The starting design is a 75-residue minibinder that lays a sheet, a helix and a C-terminal tail against a bacterial metallohydrolase. Calculation, not experiment, lies behind every structure and every verdict on binding here.

Target: MKQLYPDLWQSKRYSSGILNTHAYLLRHPDGNILIYNTGDSEDLDHIELLGGVRYQLLSHRDEAGESLKRIQQRFGSILMFTKYEAVAINHYAKADRYFNEGDYQLGDLTVLETPGHTDGSVCFVYQSPYGKTYLFTGDTLFQWNRKWSTLVIKKAGGSEALLVKSLLKLRRVQPDVVMSSGFVGEVGLVEPTHDEWITAIDTQITRLKG

Starting design: MRRLRLLAHPTARVRDGDETYERYTFIFRDLDDDDPDDTTVLRLDIDEDGNIISVDADDPDDRDDLLEALFHRGR

Co-folded model of the target and the binder:
């Protein structure tokens, strides 16, 4: 794990074809939160030294893999995702608890329902006590070679209409740091200005509306 | 869930009138198919702004399965 901020570590980059991914460990006094997924043994060993995992949060089904059970067993962590992702994820692991319906607070972390890429996609918002707002977008909004991109998977229950509504929700977030689950190229974490964030969202909404 | 392996992803720059975009050609093998030379193809066109402006599969019935395979990265 690489430390990015006082309370945030990033996993080693994992590549599957052209798609790159990171997981993130958020250190918190009430227990650490692992956001997305990593199966790398060096990452997991470092996470143990950082105090383990209380919650592992998935944004959607594309993050699921064999490591989910290993993480649950190693740390006694509570695996969470939305019930709409369960059919796809249950092949690998069962949730210990589903996210509540609607937007809600898991302690200091906000869970936002943001369907569009899949029908169960969510984003996470965290107001760090060190002054930055973290936004974890899953695959709802991601980087393709340092440019913003979106993708709808209709067989996964996604749609352009759902994604537009979800992007309007994300438009109201004022993030300092935006971290997608997947990305193409070298960059999966960006620090937009407010104007850059609004432009990114509005560009995607215009494209999705056609 | 289909078991698909990505074999290659050549990229070409395409000019169509005043538009320029990158075409990614993703060549998959179906691991449940007995013919090791049998492949299936997904194409994504990416414009200069990073938008995915086209998603096309050689077999239209495969399109979303190939997209899921491309974006699945759990381990």
């Amino acid at each position: 794990m690489k430390q990015l901020y006082p309370d945030l570590w990033q996993s080693k980059r994992y590549s599957s074809g052209i798609l790159n991914t990171h997981a993130y460990l958020l250190r918190h006094p009430d227990g650490n939160i692992l956001i997305y997924n990593t199966g790398d043994s060096e990452d997991l060993d470092h996470i143990e030294l950082l105090g383990g995992v209380r919650y592992q949060l998935l944004s959607h089904r594309d993050e699921a893999g064999e490591s989910l059970k290993r993480i649950q067993q190693r740390f006694g962590s509570i695996l969470m995702f939305t019930k709409y992702e369960a059919v796809a994820i249950n092949h690998y692991a069962k949730a210990d608890r589903y996210f509540n319906e609607g937007d809600y607070q898991l302690g200091d972390l906000t869970v936002l329902e943001t369907p569009g890429h899949t029908d169960g996609s969510v984003c996470f918002v965290y107001q760090s006590p060190y002054g930055k707002t973290y936004l974890f977008t899953g695959d709802t909004l991601f980087q393709w070679n340092r440019k913003w991109s979106t993708l709808v998977i209709k067989k996964a229950g996604g749609s352009e209409a759902l994604l537009v509504k979800s992007l309007l929700k994300l438009r109201r977030v004022q993030p300092d740091v935006v971290m997608s689950s997947g990305f193409v190229g070298e960059v999966g974490l960006v620090e937009p200005t407010h104007d850059e964030w609004i432009t990114a969202i509005d560009t995607q909404i215009t494209r999705l509306k056609g | 869930m289909r078991r698909l392996r990505l074999l290659a992803h050549p990229t070409a720059r395409v000019r169509d009138g005043d538009e320029t975009y990158e075409r990614y050609t993703f060549i998959f093998r179906d691991l449940d198919d007995d013919d090791p030379d049998d492949t299936t193809v997904l194409r994504l066109d990416i414009d200069e702004d990073g938008n995915i402006i086209s998603v096309d599969a050689d077999d239209p019935d495969d399109r979303d399965d190939l997209l899921e395979a491309l974006f699945h990265r759990g381990r």

The binder's sheet covers target I18 and W144, while its helix runs along the target loop from L151 to K155. The tail, H72 to R75, reaches into a more polar region around target D62 and D139.

## Design 1

We begin with H9R+H72N. Binder H9 rests on target I18, and H72 hydrogen-bonds to target Y92 and the A64 backbone. This form of the binder is predicted to grip less tightly, so the starting design stays.

R9 trades the I18 packing for a hydrogen bond to the target's G17 backbone, while N72 only grazes the target. Binder E68 also ends up near the like-charged target D62. Any of these could contribute.

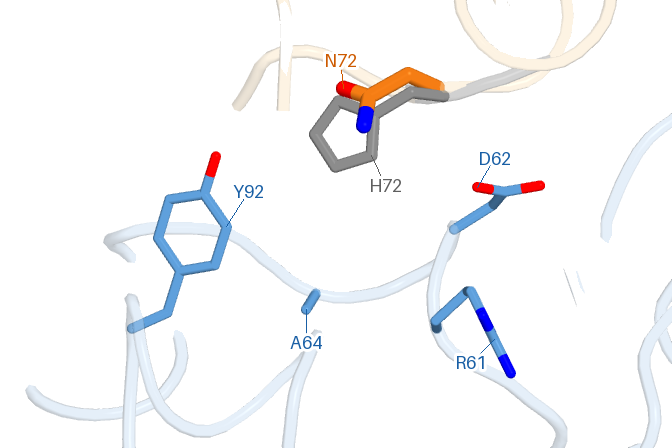
H72N near target R61, D62, A64 and Y92, with the old side chain gray, the new one orange and target residues blue. Each close-up shows one of several predicted models, with close polar atoms joined by dashes; the discussion ignores those that don't recur across predictions.

## Design 2

Next is L67F+R73H. Binder L67 packs against target L151, and R73 lies along target L19 and T21 to form a salt bridge with D139. Predicted binding worsens sharply.

F67 reaches target L151 and I153, and H73 makes a hydrogen bond in place of the salt bridge. Nearby, binder D64, F71 and H72 each lose a contact, so the two rings may unsettle the helix and tail.

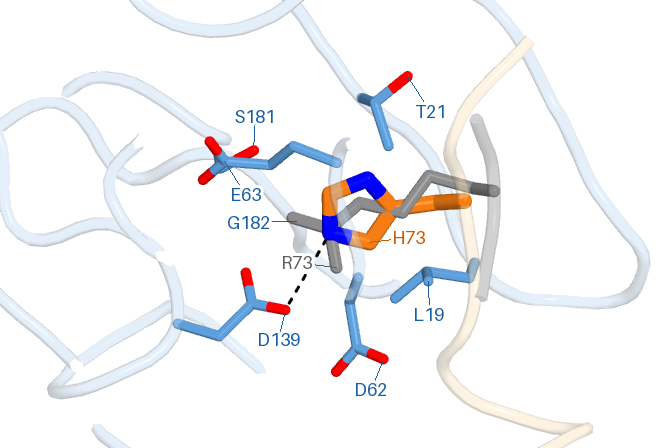
R73H among target L19, T21, D62, E63, D139 and S181.

## Design 3

R73T+R75H replaces both tail arginines: the one paired with target D139, and the terminal one lying on target Y14 and G39. If we introduce these, we see steady predicted binding, and the starting design remains the best design so far.

T73 gives up the salt bridge but keeps the packing on target L19 and T21 and the backbone hydrogen bond to D62. H75 preserves the backbone bonds to target E66 and S67. The tail's fit may matter more than its charge.

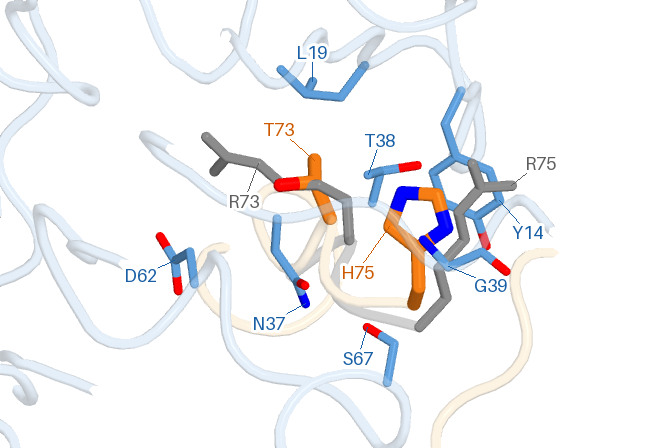
R73T+R75H beside target Y14, L19, T38, G39, D62 and S67.

## Design 4

In G50L+L67A, binder G50 starts with a backbone hydrogen bond to target S149, and L67 sits on target L151. The modelled grip is far weaker.

L50 touches target K147 but loses that bond, and A67 hardly reaches the surface. Binder I52 also leaves target L151. Removing a loop glycine and thinning the hydrophobic cover are both plausible costs.

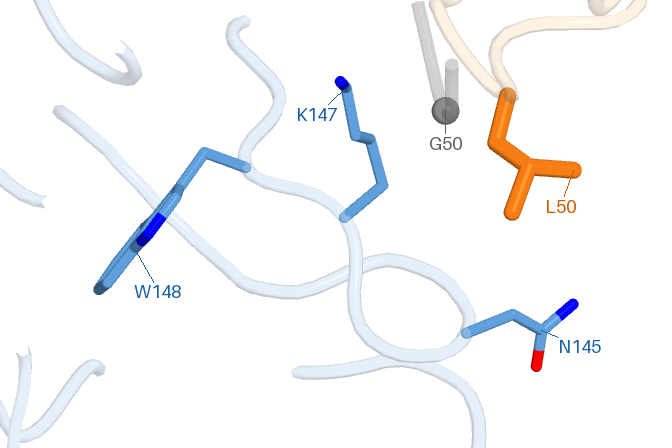
G50L near target N145, K147 and W148.

## Design 5

H9Y+F71M changes the binder residue on target I18 and the one resting on target L19, F142 and L151. Predicted binding improves, and this becomes the best design so far.

Y9 covers target G17 as well as I18. M71 keeps L19 and L151 on the target and exchanges F142 for H117 and D139. A broader ring or a more adaptable side chain could help, but the pair does not tell us which.

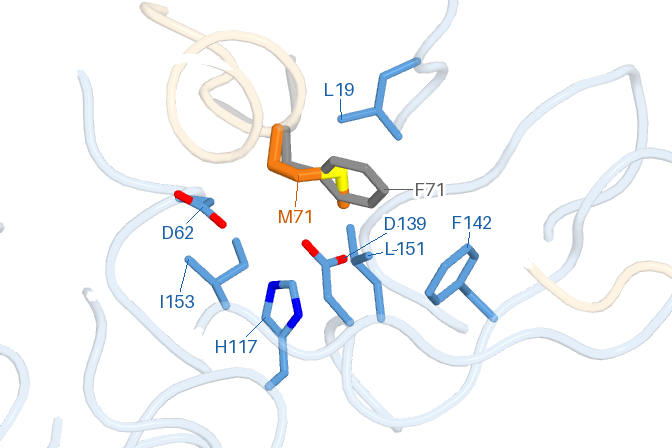
F71M among target L19, H117, D139, F142 and L151.

## Design 6

On that background comes I46V+E68I. Binder I46 touches target W144, and E68 lies against target I153. The calculation gives tighter binding, so both substitutions join H9Y+F71M in the best design so far.

V46 and I68 keep the same partners. The likeliest explanation is chemical: isoleucine offers target I153 a nonpolar neighbor, whereas glutamate brings a charge that prefers water. The substitution at 46 may also contribute.

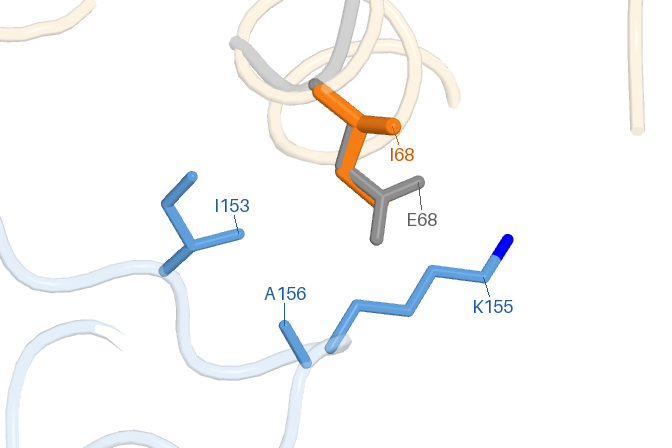
E68I beside target I153, K155 and A156.

## Design 7

Y24S+L44F alters the sheet. Binder Y24 packs on target I18 and W144 and hydrogen-bonds to the latter, which L44 also touches. This form is predicted to grip much less tightly.

S24 makes no lasting contact, although F44 keeps target W144 and adds L151. Serine probably leaves a gap that the phenylalanine cannot fill, though F44 could carry a cost of its own.

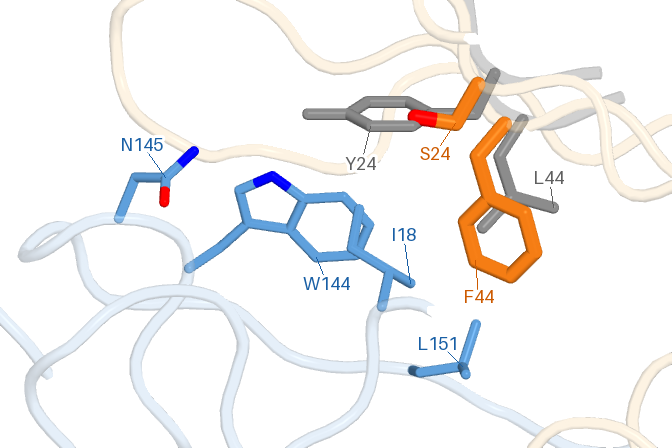
Y24S+L44F near target I18, W144, N145 and L151.

## Design 8

Now consider M71H+R73N. Binder M71 at this point sits on target L19, H117 and L151, and R73 spans target L19, T21, D62 and D139. Computed binding worsens greatly.

H71 leaves target L19 and meets D62, while N73 touches only target Y14. Neither now covers L19, and the tail's backbone bond to D62 is gone, which suggests that this stretch has come unseated.

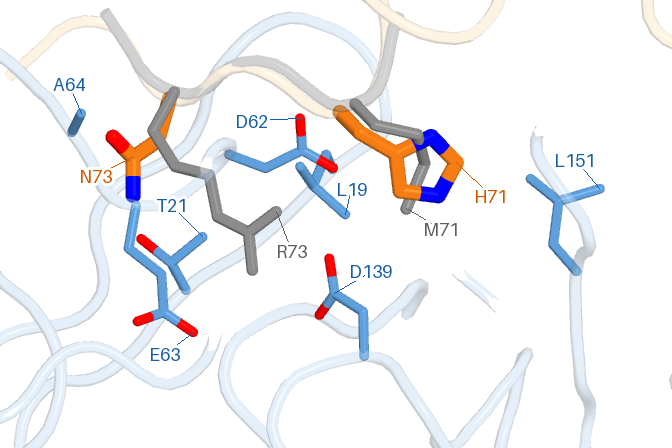
M71H+R73N near target L19, T21, D62, D139 and L151.

## Design 9

Y9F+D64Y removes the hydroxyl from the binder ring on target G17 and I18, and replaces an aspartate that hydrogen-bonds to the backbone of target K154 and K155. With these, we see looser predicted binding.

F9 packs as Y9 did. Y64 lies against both target lysines but makes neither backbone bond. Losing the carboxylate, well suited to backbone amides in a positive loop, seems the more likely cause.

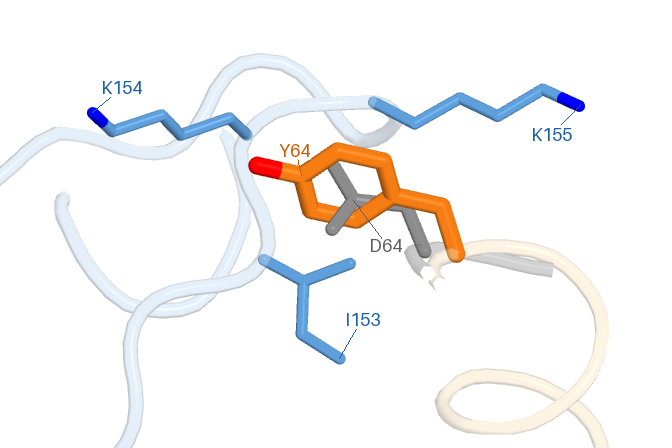
D64Y beside target I153, K154 and K155.

## Design 10

V46I+R75I restores the original isoleucine against target W144 and replaces the terminal arginine, which touches target Y14 and bonds through its backbone to E66. The predicted grip is about as tight, and design 6 remains the best design so far.

I46 still meets target W144, while I75 packs on target Y14, N37 and T38 and keeps the backbone bond. Tolerance of the reversal hints that E68I supplied the earlier gain, provided R75I is not masking a loss.

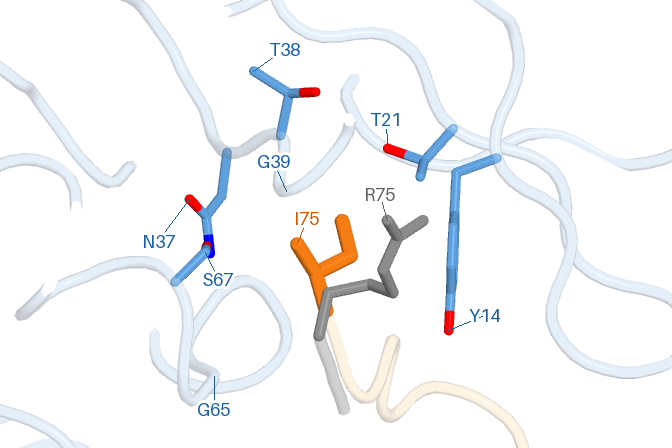
R75I among target Y14, N37, T38, G39 and S67.

## Design 11

In L67M+R75V, binder L67 starts on target L151 and I153, and R75 on target Y14. Predicted binding holds, and neither substitution is carried forward.

M67 keeps both hydrophobic partners, as one might expect of a flexible side chain close to leucine in size. V75 packs much as I75 did and retains the backbone bond to target E66, which needs no particular side chain.

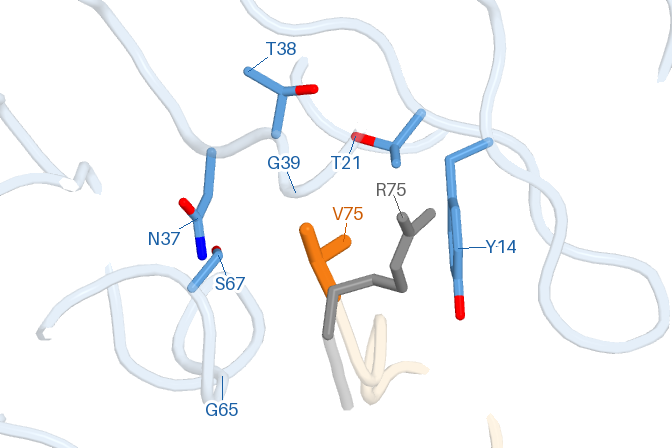
R75V among target Y14, N37, T38, G39 and S67.

## Design 12

L6Y+M71Q pairs a peripheral position with a central one. Binder L6 only brushes target G17 and I18, whereas M71 packs on target L19, H117 and L151. We see far looser binding in the model.

Y6 reaches target G17. Q71 hydrogen-bonds to target H117 but gives up the packing. Glutamine is about as long as methionine, so its polarity is the probable trouble between two leucines, although Y6 cannot be excluded.

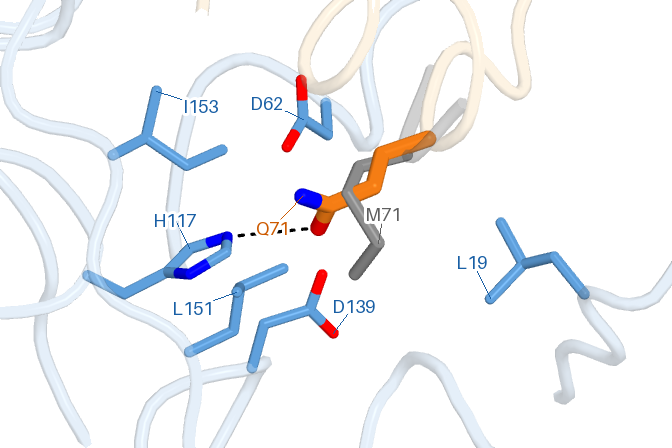
M71Q near target L19, H117, D139 and L151.

## Design 13

M71F+R73K returns phenylalanine to the site between target L19 and L151, and puts lysine in place of the arginine paired with target D139. This form is computed to grip about as tightly, leaving the best design so far unchanged.

F71 regains target F142 in place of H117. K73 preserves the salt bridge, the packing on target L19 and T21, and the backbone bond to D62. Both substitutions conserve the local chemistry, which probably explains the tolerance.

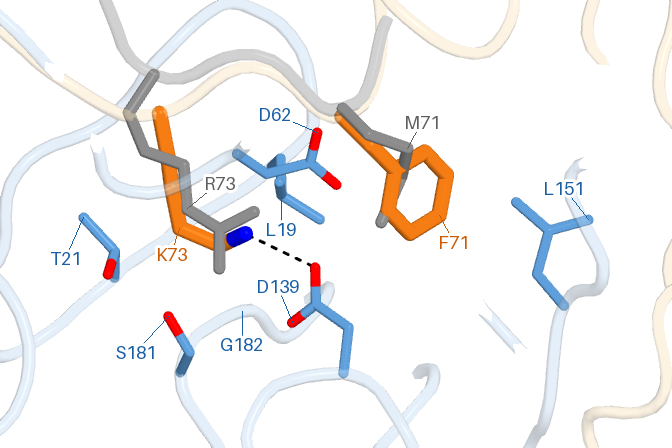
M71F+R73K among target L19, T21, D62, D139, L151 and S181.

## Design 14

L67P+R73F replaces the helix leucine on target L151 and I153, along with the arginine reaching target D139. Predicted binding falls a long way.

P67 scarcely meets the target, and binder D64 loses its bonds to the target's K154 and K155 backbone, consistent with proline distorting the helix. F73 loses the salt bridge but keeps the main contacts that T73 made, so proline is the stronger suspect.

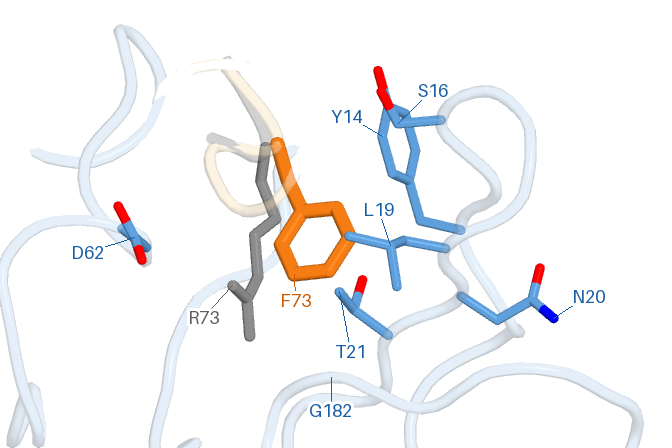
R73F near target Y14, L19, T21, D62 and G182.

## Design 15

M71F+R73P revisits binder M71, on target L19 and L151, and R73, which bonds to target D62 and D139. Here we see looser predicted binding.

F71 keeps both leucines, and P73 still packs on target L19 and T21, but the bonds to D62 and D139 vanish. This differs from design 13 only at 73, so proline is the costlier residue. Since threonine managed without the salt bridge, the likely problem is proline's constrained backbone and missing amide hydrogen.

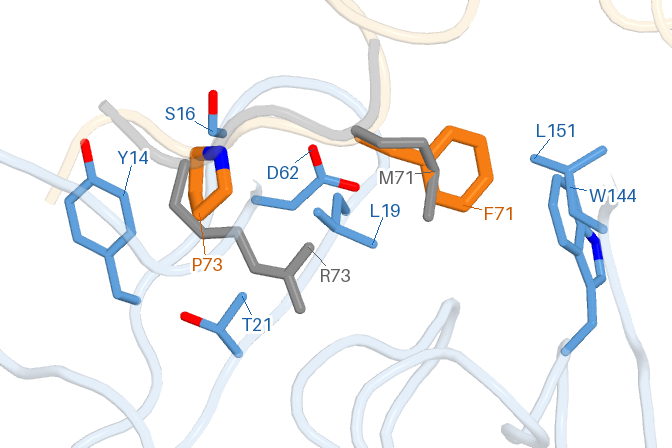
M71F+R73P near target Y14, L19, T21, D62 and L151.

## Design 16

In Y24M+I68P, binder Y24 starts on target I18 and W144, and I68 on target I153. The predicted grip is much weaker.

Both new residues keep that packing, though M24 lacks the hydrogen bond to target W144. Binder L44 leaves that tryptophan, and D64 again loses its bonds to the target backbone. The resemblance to design 14 suggests another helix disturbed by proline.

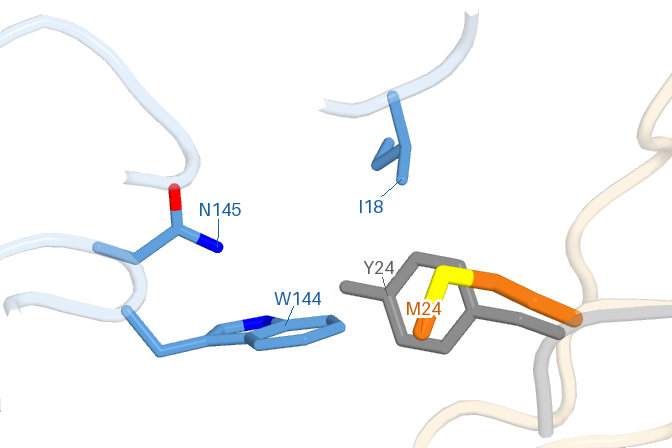
Y24M beside target I18, W144 and N145.

## Design 17

F26Y+D65L adds a hydroxyl to the binder ring on target I18 and removes the aspartate that forms a salt bridge with target K155. Predicted binding worsens drastically, and the model cannot place the binder reliably.

There are therefore no trustworthy new contacts to read. A buried hydroxyl or the lost charge pair could be responsible, but both are conjecture.

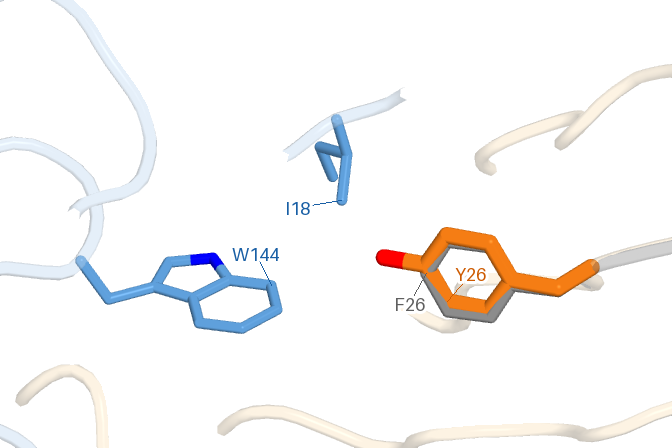
F26Y near target I18 and W144, with the variant laid onto the earlier design's pose.

## Design 18

Y24L+R75A replaces the tyrosine on target I18 and W144 and trims the arginine on target Y14. We see steady predicted binding, and neither substitution is kept.

L24 retains the packing on target W144, without the hydrogen bond or the I18 contact. A75 still touches target Y14 and bonds through its backbone to E66 and S67. Hydrophobic bulk seems sufficient at 24, which also points toward proline as the problem in design 16.

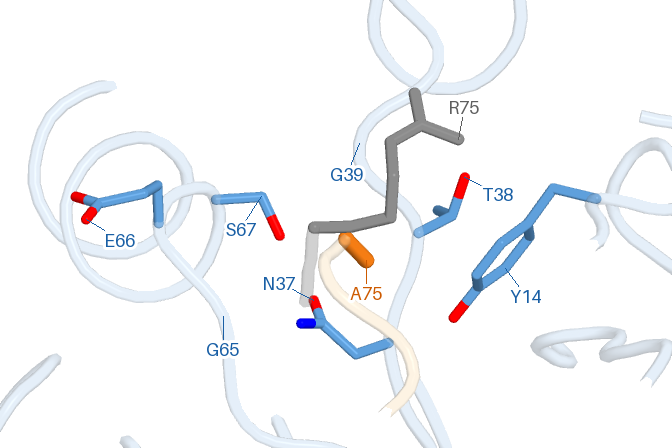
R75A near target Y14, T38, E66 and S67.

## What the target wants

The best overall is design 6, carrying H9Y+I46V+E68I+F71M. It has a confidently modelled interface and is predicted to bind far better than the starting design.

Final design: MRRLRLLAYPTARVRDGDETYERYTFIFRDLDDDDPDDTTVLRLDVDEDGNIISVDADDPDDRDDLLIALMHRGR

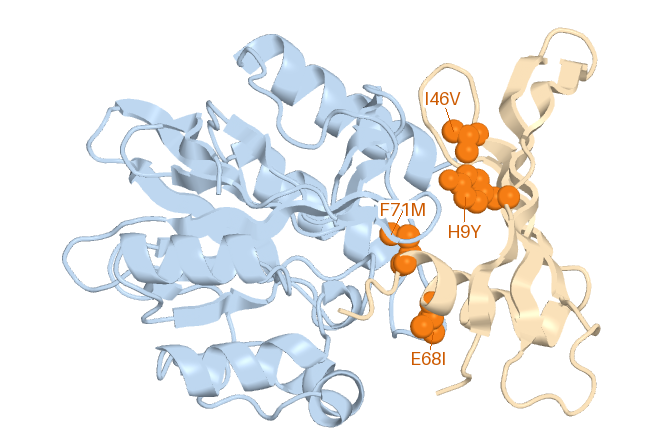
The final complex, with the target pale blue, the binder pale orange and side chains that differ from the start as orange spheres.

Because substitutions came in pairs, most preferences are inferences. The predictions favor nonpolar cover for target L19, L151 and I153: leucine or methionine at binder 67, isoleucine at 68, and methionine or phenylalanine at 71. Over target I18 and W144, they favor tyrosine at binder 9 and a sizable hydrophobic residue at 24, supported by F26, L44, I52 and either valine or isoleucine at 46.

At the edges, they favor keeping binder D64 and D65 against the target's K154 and K155 loop, G50 beside target S149, and H72 in the tail. Binder 73 should pack on target L19 and T21 while bonding through its backbone to D62. Arginine, lysine and threonine all appear workable there, and position 75 is more permissive still.

The predictions argue against proline at 67, 68 or 73, polar residues at 71, and very small side chains at 24 or 67. Nor are familiar contacts enough at 73, where histidine and phenylalanine appeared only in designs predicted to bind much more weakly.